Fitting a nanobody to a loop-rich site on histone deacetylase 6

This site on human histone deacetylase 6 is mostly loop, with a short stretch of helix alongside, and it mixes acidic and polar groups with exposed hydrophobic side chains. A binder has to cover the greasy parts while replacing the hydrogen bonds that the polar groups make with water.

The target sequence was: GPTPLPWCPHLVAVCPIPAAGLDVTQPCGDCGTIQENWVCLSCYQVYCGRYINGHMLQHHGNSGHPLVLSYIDLSAWCYYCQAYVHHQALLDVKNIAHQNKFGEDMPHPH

The starting nanobody was: QVQLVESGGGLVQAGGSLRLSCAASESLSRFIRMGWFRQAPGPEREFVATISIRLGNTYYRNSVKGRFTISRDNAKNTVYLQMNNMKPEDTAVYYCAAYRYPAGNPNEVEDYWGQGTQVTVSS

The predicted pose of the binder on its target:
């Protein structure tokens, strides 16, 4: 995929990771799908992507929160910049999501 | 083939309780998450409750929080939905769903569904 931007002005809106951590299998807060969900990096609510029911885009529209992390491939997207972003400020949240996703995988998931 | 068989549906009066069961043909450990959806007369199947198999994390539709409880029994390969203080708007066909990562590909989610069990709440 495209090379992410190394910075974006909306990184200031990234909030601390919840003490309870992340659950990459958390369902969309609106429709309950576990397909193609994202977590909002400002409020940590979880919603599905545009190819499912588009509830994270709706959340962005309602809240103005700019940055979301994919629970599929752990890429971060900024709605205002319309670009993927990777920056040191995102390393902790990506590492926690990675640990949750792959620490729970069996060597041959079914 | 993965098979999910729901049971426990029926007729209940408002304020009453029912317990749904979903028996899986495989060990629950083969799934990352299981849950319940329902479909009333109308076009859309709506989320009700879900539980992650490994950690037991639960999530509920807002309208059922405090009334419904999802749980699992790994020894019986079964997921349960305890439905208390039931209301006429809970009337629907309830479907069990199970999810897993297909064969070494954690970037996809494979879903499996039961045939459904009717729940009817009379006033």
């Amino acid at each position: 995929g495209p090379t992410p931007l190394p910075w974006c002005p909306h990184l200031v809106a990234v909030c601390p990771i919840p003490a309870a951590g992340l659950d990459v299998t958390q369902p969309c807060g609106d429709c309950g799908t576990i397909q193609e969900n994202w977590v909002c990096l400002s409020c940590y609510q979880v919603y599905c992507g545009r190819y499912i029911n588009g509830h994270m885009l709706q959340h962005h529209g309602n809240s103005g929160h700019p940055l979301v992390l994919s629970y599929i491939d752990l890429s971060a997207w900024c709605y205002y910049c319309q670009a993927y972003v990777h920056h040191q400020a995102l390393l902790d949240v990506k590492n926690i999501a990675h640990q949750n996703k792959f620490g729970e995988d069996m060597p041959h998931p079914h | 083939q993965v098979q999910l068989v729901e049971s426990g549906g029926g007729l209940v009066q408002a304020g009453g309780s029912l317990r749904l069961s979903c028996a899986a043909s495989e060990s629950l450990s083969r799934f990352i998450r299981m849950g319940w959806f329902r479909q009333a007369p109308g076009p859309e199947r709506e989320f009700v409750a879900t539980i992650s198999i490994r950690l037991g994390n639960t999530y509920y539709r807002n309208s059922v929080k405090g009334r419904f409880t999802i749980s699992r029994d790994n020894a019986k390969n079964t997921v349960y939905l305890q439905m208390n203080n039931m209301k006429p708007e809970d009337t629907a066909v309830y479907y069990c769903a199970a999810y897993r990562y297909p064969a070494g590909n954690p970037n996809e989610v494979e879903d499996y569904w039961g045939q459904g069990t009717q729940v009817t709440v009379s006033s």

Numbering is sequential along each chain and follows no antibody scheme. All structures and outcomes here are computed predictions, and none was checked at the bench.

Round 1 made R54→N + N107→I in the nanobody. R54 in CDR2 lay against target E104, and N107 in CDR3 against target I72. Under this pair, the interface was predicted to become much weaker. No reliable pose emerged. Removing a positive charge beside a glutamate may have hurt, but either substitution could have been responsible.

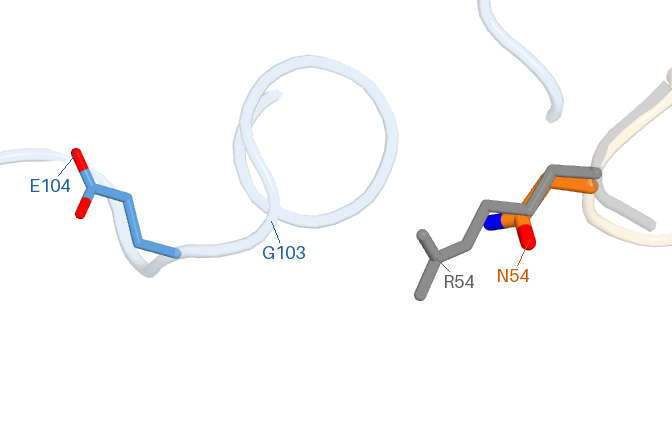
R54→N near target G103 and E104, with the old side chain gray, the new one orange and target residues blue. These views use one predicted model apiece and draw its polar contacts as dashes; the text goes by what most predictions agree on, which may be fewer bonds.

Round 2 tried R30→K + Y59→Q. R30 in CDR1 had no lasting contact, whereas Y59 in CDR2 hydrogen-bonded to target D23 and rested on Q26 and P27. With these changes, the nanobody ranked far below the starting design in predicted binding. Its placement was uncertain, but I suspect glutamine could not replace the ring's broad packing surface.

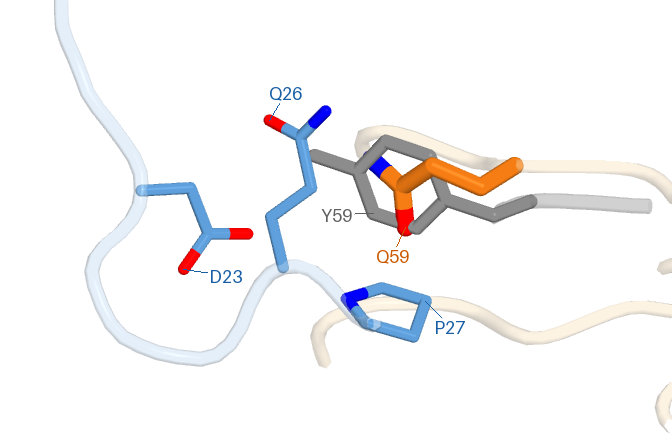
Y59→Q beside target D23, Q26 and P27.

Round 3 enlarged two CDR3 residues, Y101→W + A103→I. Y101 only grazed target V24, T25, K101 and D105, and A103 had no regular partner. Our calculations indicated that the pair disfavored complex formation. They gave no dependable geometry, so crowding at the rim of the interface is only a guess.

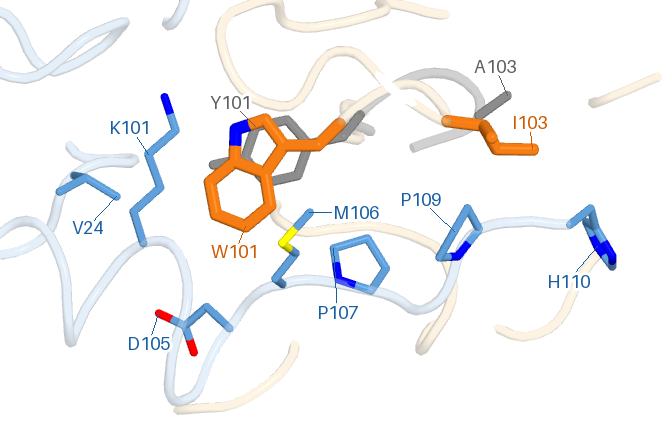
Y101→W + A103→I, with target residues including V24, K101, D105 and M106.

Round 4 made L55→I + Y59→M in CDR2. L55 brushed target E104, while Y59 engaged target D23, Q26 and P27. The variant's predicted affinity seemed much lower than that of the starting design. The model could not place it with confidence. Methionine has neither a flat ring nor a hydroxyl for the aspartate, which plausibly mattered.

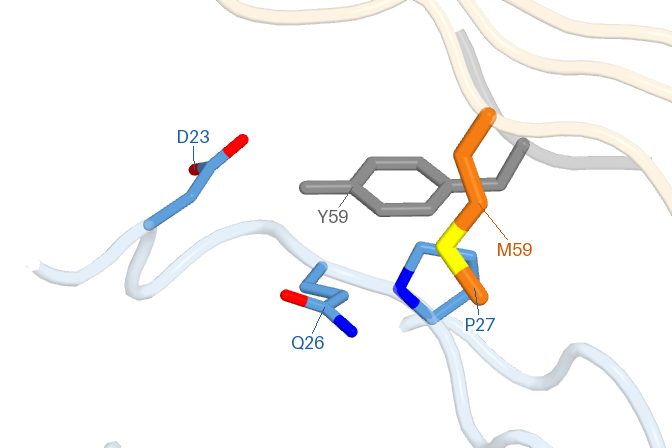
Y59→M beside target D23, Q26 and P27.

Round 5 tried R33→Y + Y99→R. R33 in CDR1 formed a salt bridge with target D23, hydrogen-bonded to the side chain and backbone of T25, and lay against T25 and I34. Y99 in CDR3 also touched target I34. The pair had essentially no effect on predicted binding and was not kept.

Y33 retained the packing without the polar bonds, and R99 found no steady partner. The nanobody shifted, bringing its I32 onto target V24 and K101 and its F37 onto target I34, while its F47, T50 and N107 left target G32, P27 and I72, respectively. The new packing may have offset the losses.

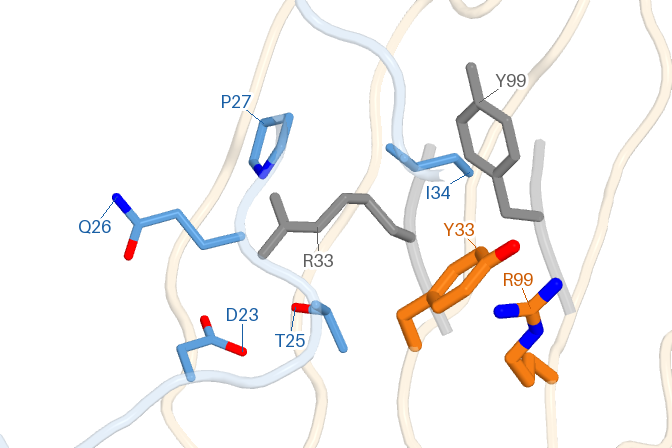
R33→Y + Y99→R among target D23, T25, Q26, P27 and I34.

Round 6 made R54→K + N107→D, replacing the residues that met target E104 and I72. On the prediction, I'd call this a loser for binding by a wide margin. There was no trustworthy pose. Since lysine kept the charge, charge at binder position 54 could not alone explain both this and round 1; arginine's shape or the asparagine at 107 may have counted.

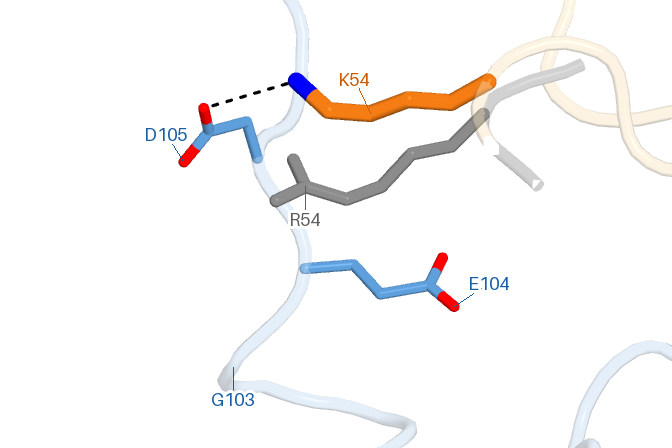
R54→K near target G103, E104 and D105.

Round 7 introduced Y59→W + G104→S. Y59 bridged target D23, Q26 and P27, and G104 in CDR3 made no sustained contact. Under these substitutions, the modelled interface became far weaker, with no well-defined pose. Perhaps the larger indole could not reproduce tyrosine's hydrogen-bond geometry, though losing glycine could also have strained CDR3.

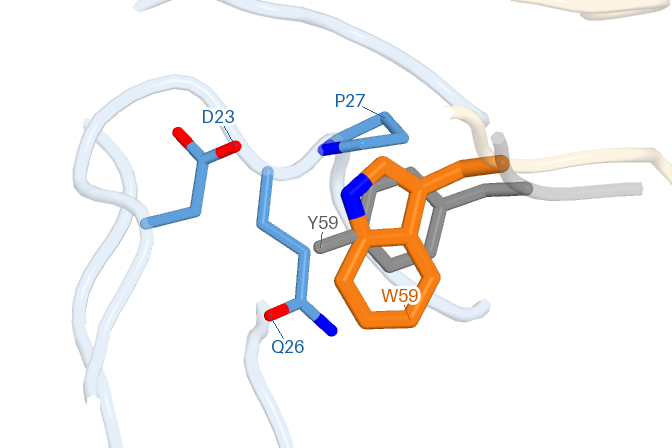
Y59→W beside target D23, Q26 and P27.

Round 8 made N57→L + V109→I. N57 in CDR2 hydrogen-bonded to target D23. V109 in CDR3 sat against target I34 and Q35, bonding to Q35 through its backbone. With this pair, the nanobody ranked far above the starting design in predicted binding, and it became the best design so far.

L57 traded the hydrogen bond for packing against target D23. I109 kept valine's contacts and also reached target I72. Fuller hydrophobic packing is a reasonable explanation, although the two contributions could not be separated.

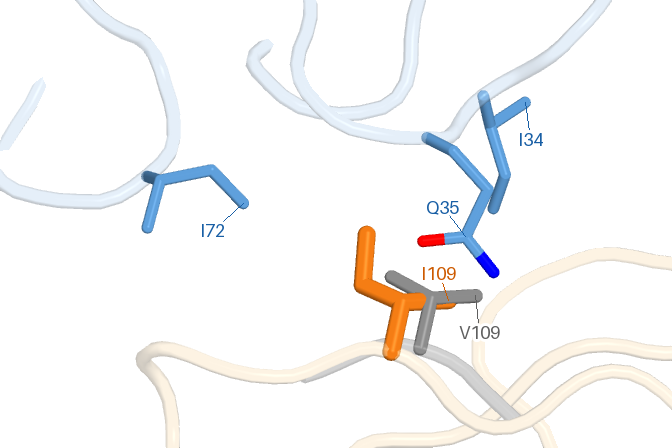
V109→I beside target I34, Q35 and I72.

Round 9 put Y99→D + Y101→T into that new design, where these CDR3 tyrosines leaned on target I34 and K101, respectively. Our calculations indicated that the changes strongly disfavored the complex. No convincing pose remained. Two broad rings were gone, and a carboxylate would probably be a poor neighbor for the target's isoleucine.

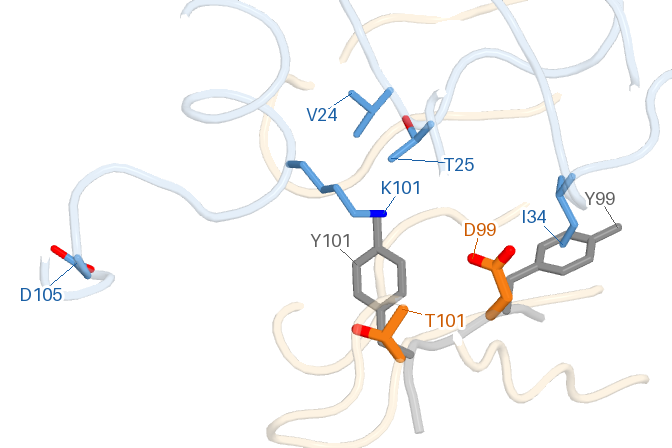
Y99→D + Y101→T near target V24, T25, I34, K101 and D105.

Round 10 tried I32→V + Y59→G. I32 in CDR1 touched target T25, while Y59 covered target D23, Q26 and P27 and hydrogen-bonded to D23. Computed affinity appeared far lower than for the best design so far. The binding geometry was unresolved, but removing the whole tyrosine side chain would presumably leave a gap over that loop.

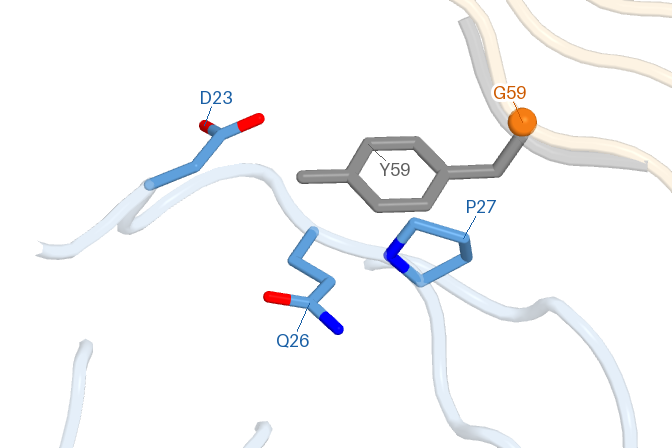
Y59→G laid onto the earlier design's pose, with target D23, Q26 and P27.

Round 11 made L57→R + Y101→L. L57 rested against target D23, and Y101 against target K101. The pair was predicted to weaken binding greatly. Arginine might have paired with the aspartate, but no credible pose supported that. Its bulk, or the loss of the ring at binder position 101, could have been the trouble.

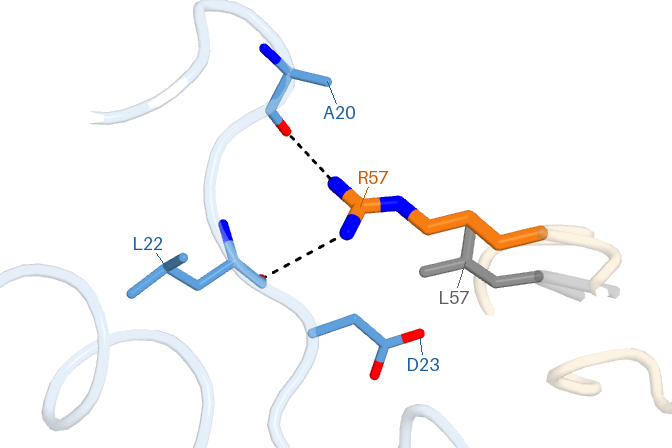
L57→R near target A20, L22 and D23.

Round 12 made L57→V + P106→R. L57 lay on target D23, while P106 in CDR3 touched target F102 and hydrogen-bonded through its backbone to target K101. I'd call this pair a winner for predicted binding, and both substitutions were carried forward.

V57 only skimmed target D23. R106 kept proline's contacts and added a hydrogen bond to the target's K101 backbone, packing with D105 and M106, and a salt bridge to D105. That longer reach may have helped, though the valine's share is unknown.

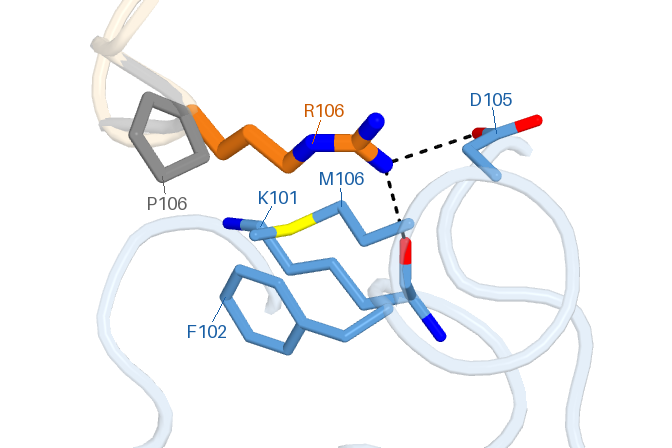
P106→R among target K101, F102, D105 and M106.

Round 13 combined I32→T + Y59→M + Y101→F. I32 met target T25, and Y101 lightly touched target V24, T25 and K101. Y59 now hydrogen-bonded to both target D23 and Q26 while covering them and P27. Under the three changes, the interface was expected to become much weaker. No pose was secure, but the loss of Y59's ring and hydroxyl was again a likely contributor.

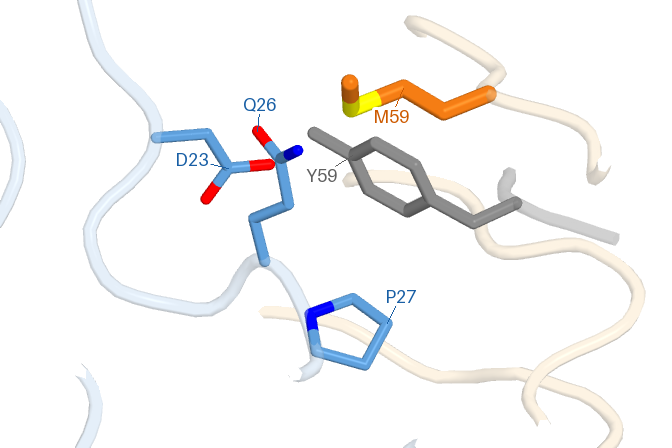
Y59→M with target D23, Q26 and P27.

Round 14 made R106→W + E108→L + D111→E, all in CDR3. R106 engaged target K101, F102, D105 and M106, E108 had no stable contact, and D111 scarcely reached target Q35. With these substitutions, the nanobody ranked above the best design so far in modelled binding and replaced it.

W106 kept the backbone bond to target K101 and the packing on F102 but gave up arginine's other contacts, so the salt bridge was apparently dispensable. L108 had no steady partner. E111, one methylene longer than aspartate, lay against target Q35 and hydrogen-bonded to it. That bond and the aromatic contact with target F102 could each have helped.

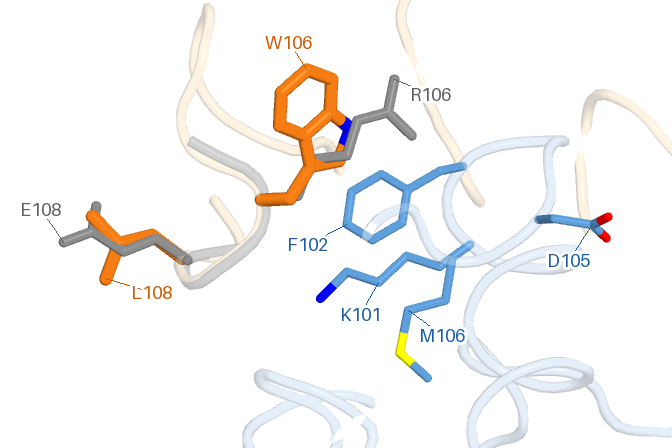
R106→W + E108→L, with target K101, F102, D105 and M106.

Round 15 tried Y59→H + E111→L. Y59 still bonded to target D23 and Q26 while lying over P27, and E111 bonded to target Q35. Our calculations indicated that the pair heavily disfavored association, and they yielded no clear pose. Leucine's side chain cannot hydrogen-bond, and histidine is shorter than tyrosine, so polar contacts may have failed at both places.

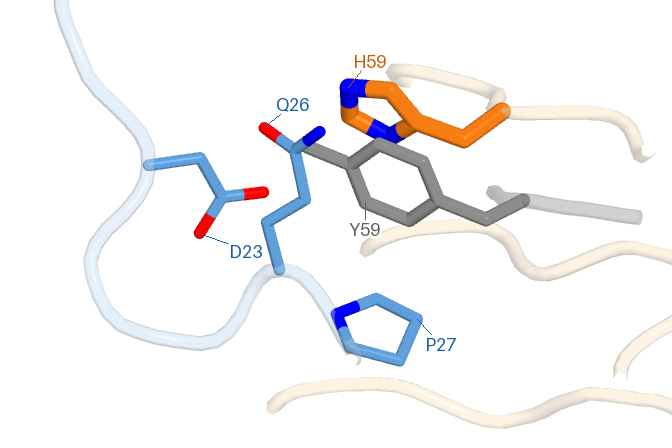
Y59→H beside target D23, Q26 and P27.

Round 16 made Y59→V + N107→D, changing the tyrosine on target D23, Q26 and P27 and the asparagine on target I72. Predicted affinity seemed far below that of the best design so far.

V59 touched only target P27, with no hydrogen bonds, and binder T50 lost its own contact with that proline. D107 still met target I72. New contacts from binder I32, R54 and Y101 to target P107, D105 and M106, respectively, did not compensate. The missing tyrosine contacts are the likeliest cause, though D107 also appeared in round 6 and its charge may have carried a cost.

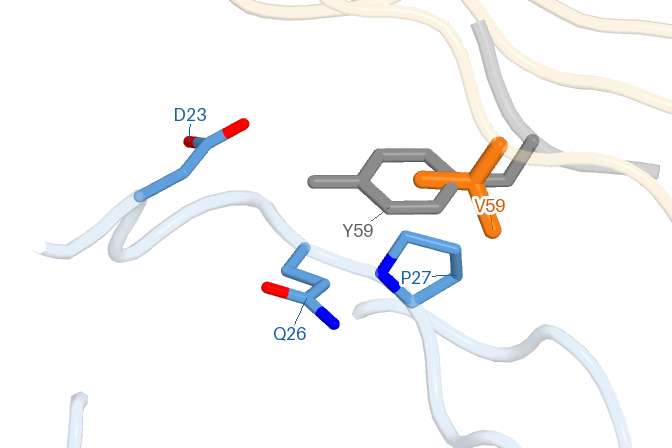
Y59→V beside target D23, Q26 and P27.

Round 17 made P102→V + I109→V in CDR3. P102 had no consistent contact, and I109 lay against target I34 and Q35, with its backbone bond to Q35. The pair weakened binding in the prediction. V109 kept those contacts and V102 gained none, but binder R33 lost its packing with target I34. Looser packing there would fit round 8, although removing proline might also have made CDR3 more flexible.

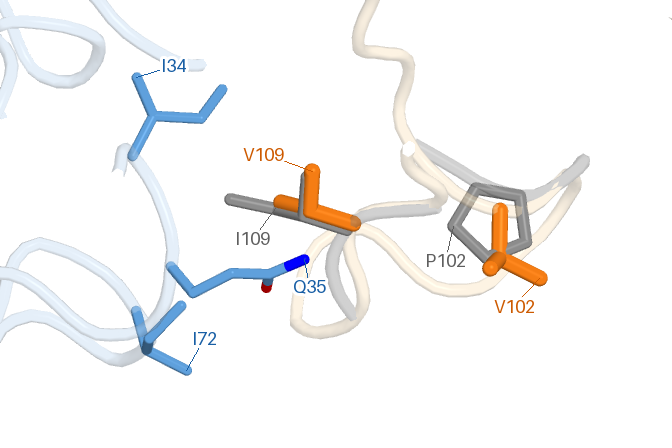
P102→V + I109→V, with target I34, Q35 and I72.

Round 18 tried S52→G + I109→W. S52 in CDR2 just grazed target T25, while I109 held target I34 and Q35. From the calculation, I'd call this a heavy loser for binding. With no reliable pose, I can only suggest that tryptophan was too large for the space, or that glycine loosened CDR2.

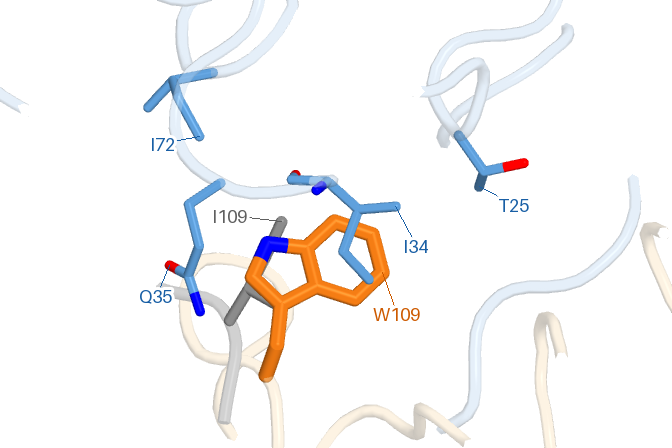
I109→W near target T25, I34, Q35 and I72.

The best design overall came from round 14. It carried N57→V + P106→W + E108→L + V109→I + D111→E, had a confidently modelled interface, and was predicted to bind far better than the start.

Its sequence was: QVQLVESGGGLVQAGGSLRLSCAASESLSRFIRMGWFRQAPGPEREFVATISIRLGVTYYRNSVKGRFTISRDNAKNTVYLQMNNMKPEDTAVYYCAAYRYPAGNWNLIEEYWGQGTQVTVSS

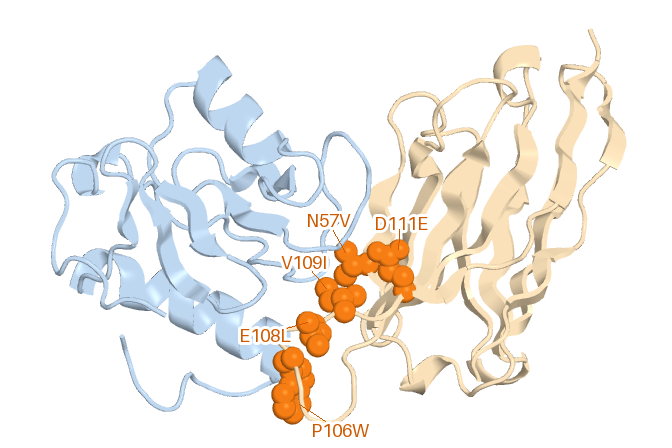
The final complex, with the target pale blue, the nanobody pale orange and side chains that differ from the start as orange spheres.

The predictions favor a tyrosine at binder position 59, where it can cover target D23, Q26 and P27 and hydrogen-bond to the first two. Every variant that replaced it fared much worse, although each carried another change. Binder R33 supplies polar bonds to target D23 and T25, though a shifted pose did about as well without it. Binder I32, F37, F47, T50 and Y99 complete the packing along the target's T25 to I34 stretch.

In CDR3, the predictions favor isoleucine at 109 against target I34 and Q35, a glutamate at 111 long enough to reach Q35, and a large residue at 106, tryptophan or arginine, that covers target F102 and keeps the backbone bond to K101. In CDR2, leucine or valine suited position 57. These preferences all come from combined substitutions, and L108 may simply have been a passenger. The predictions argue against tryptophan at binder position 109, arginine at 57, and replacing binder R54, Y101 or N107, and most consistently against giving up Y59.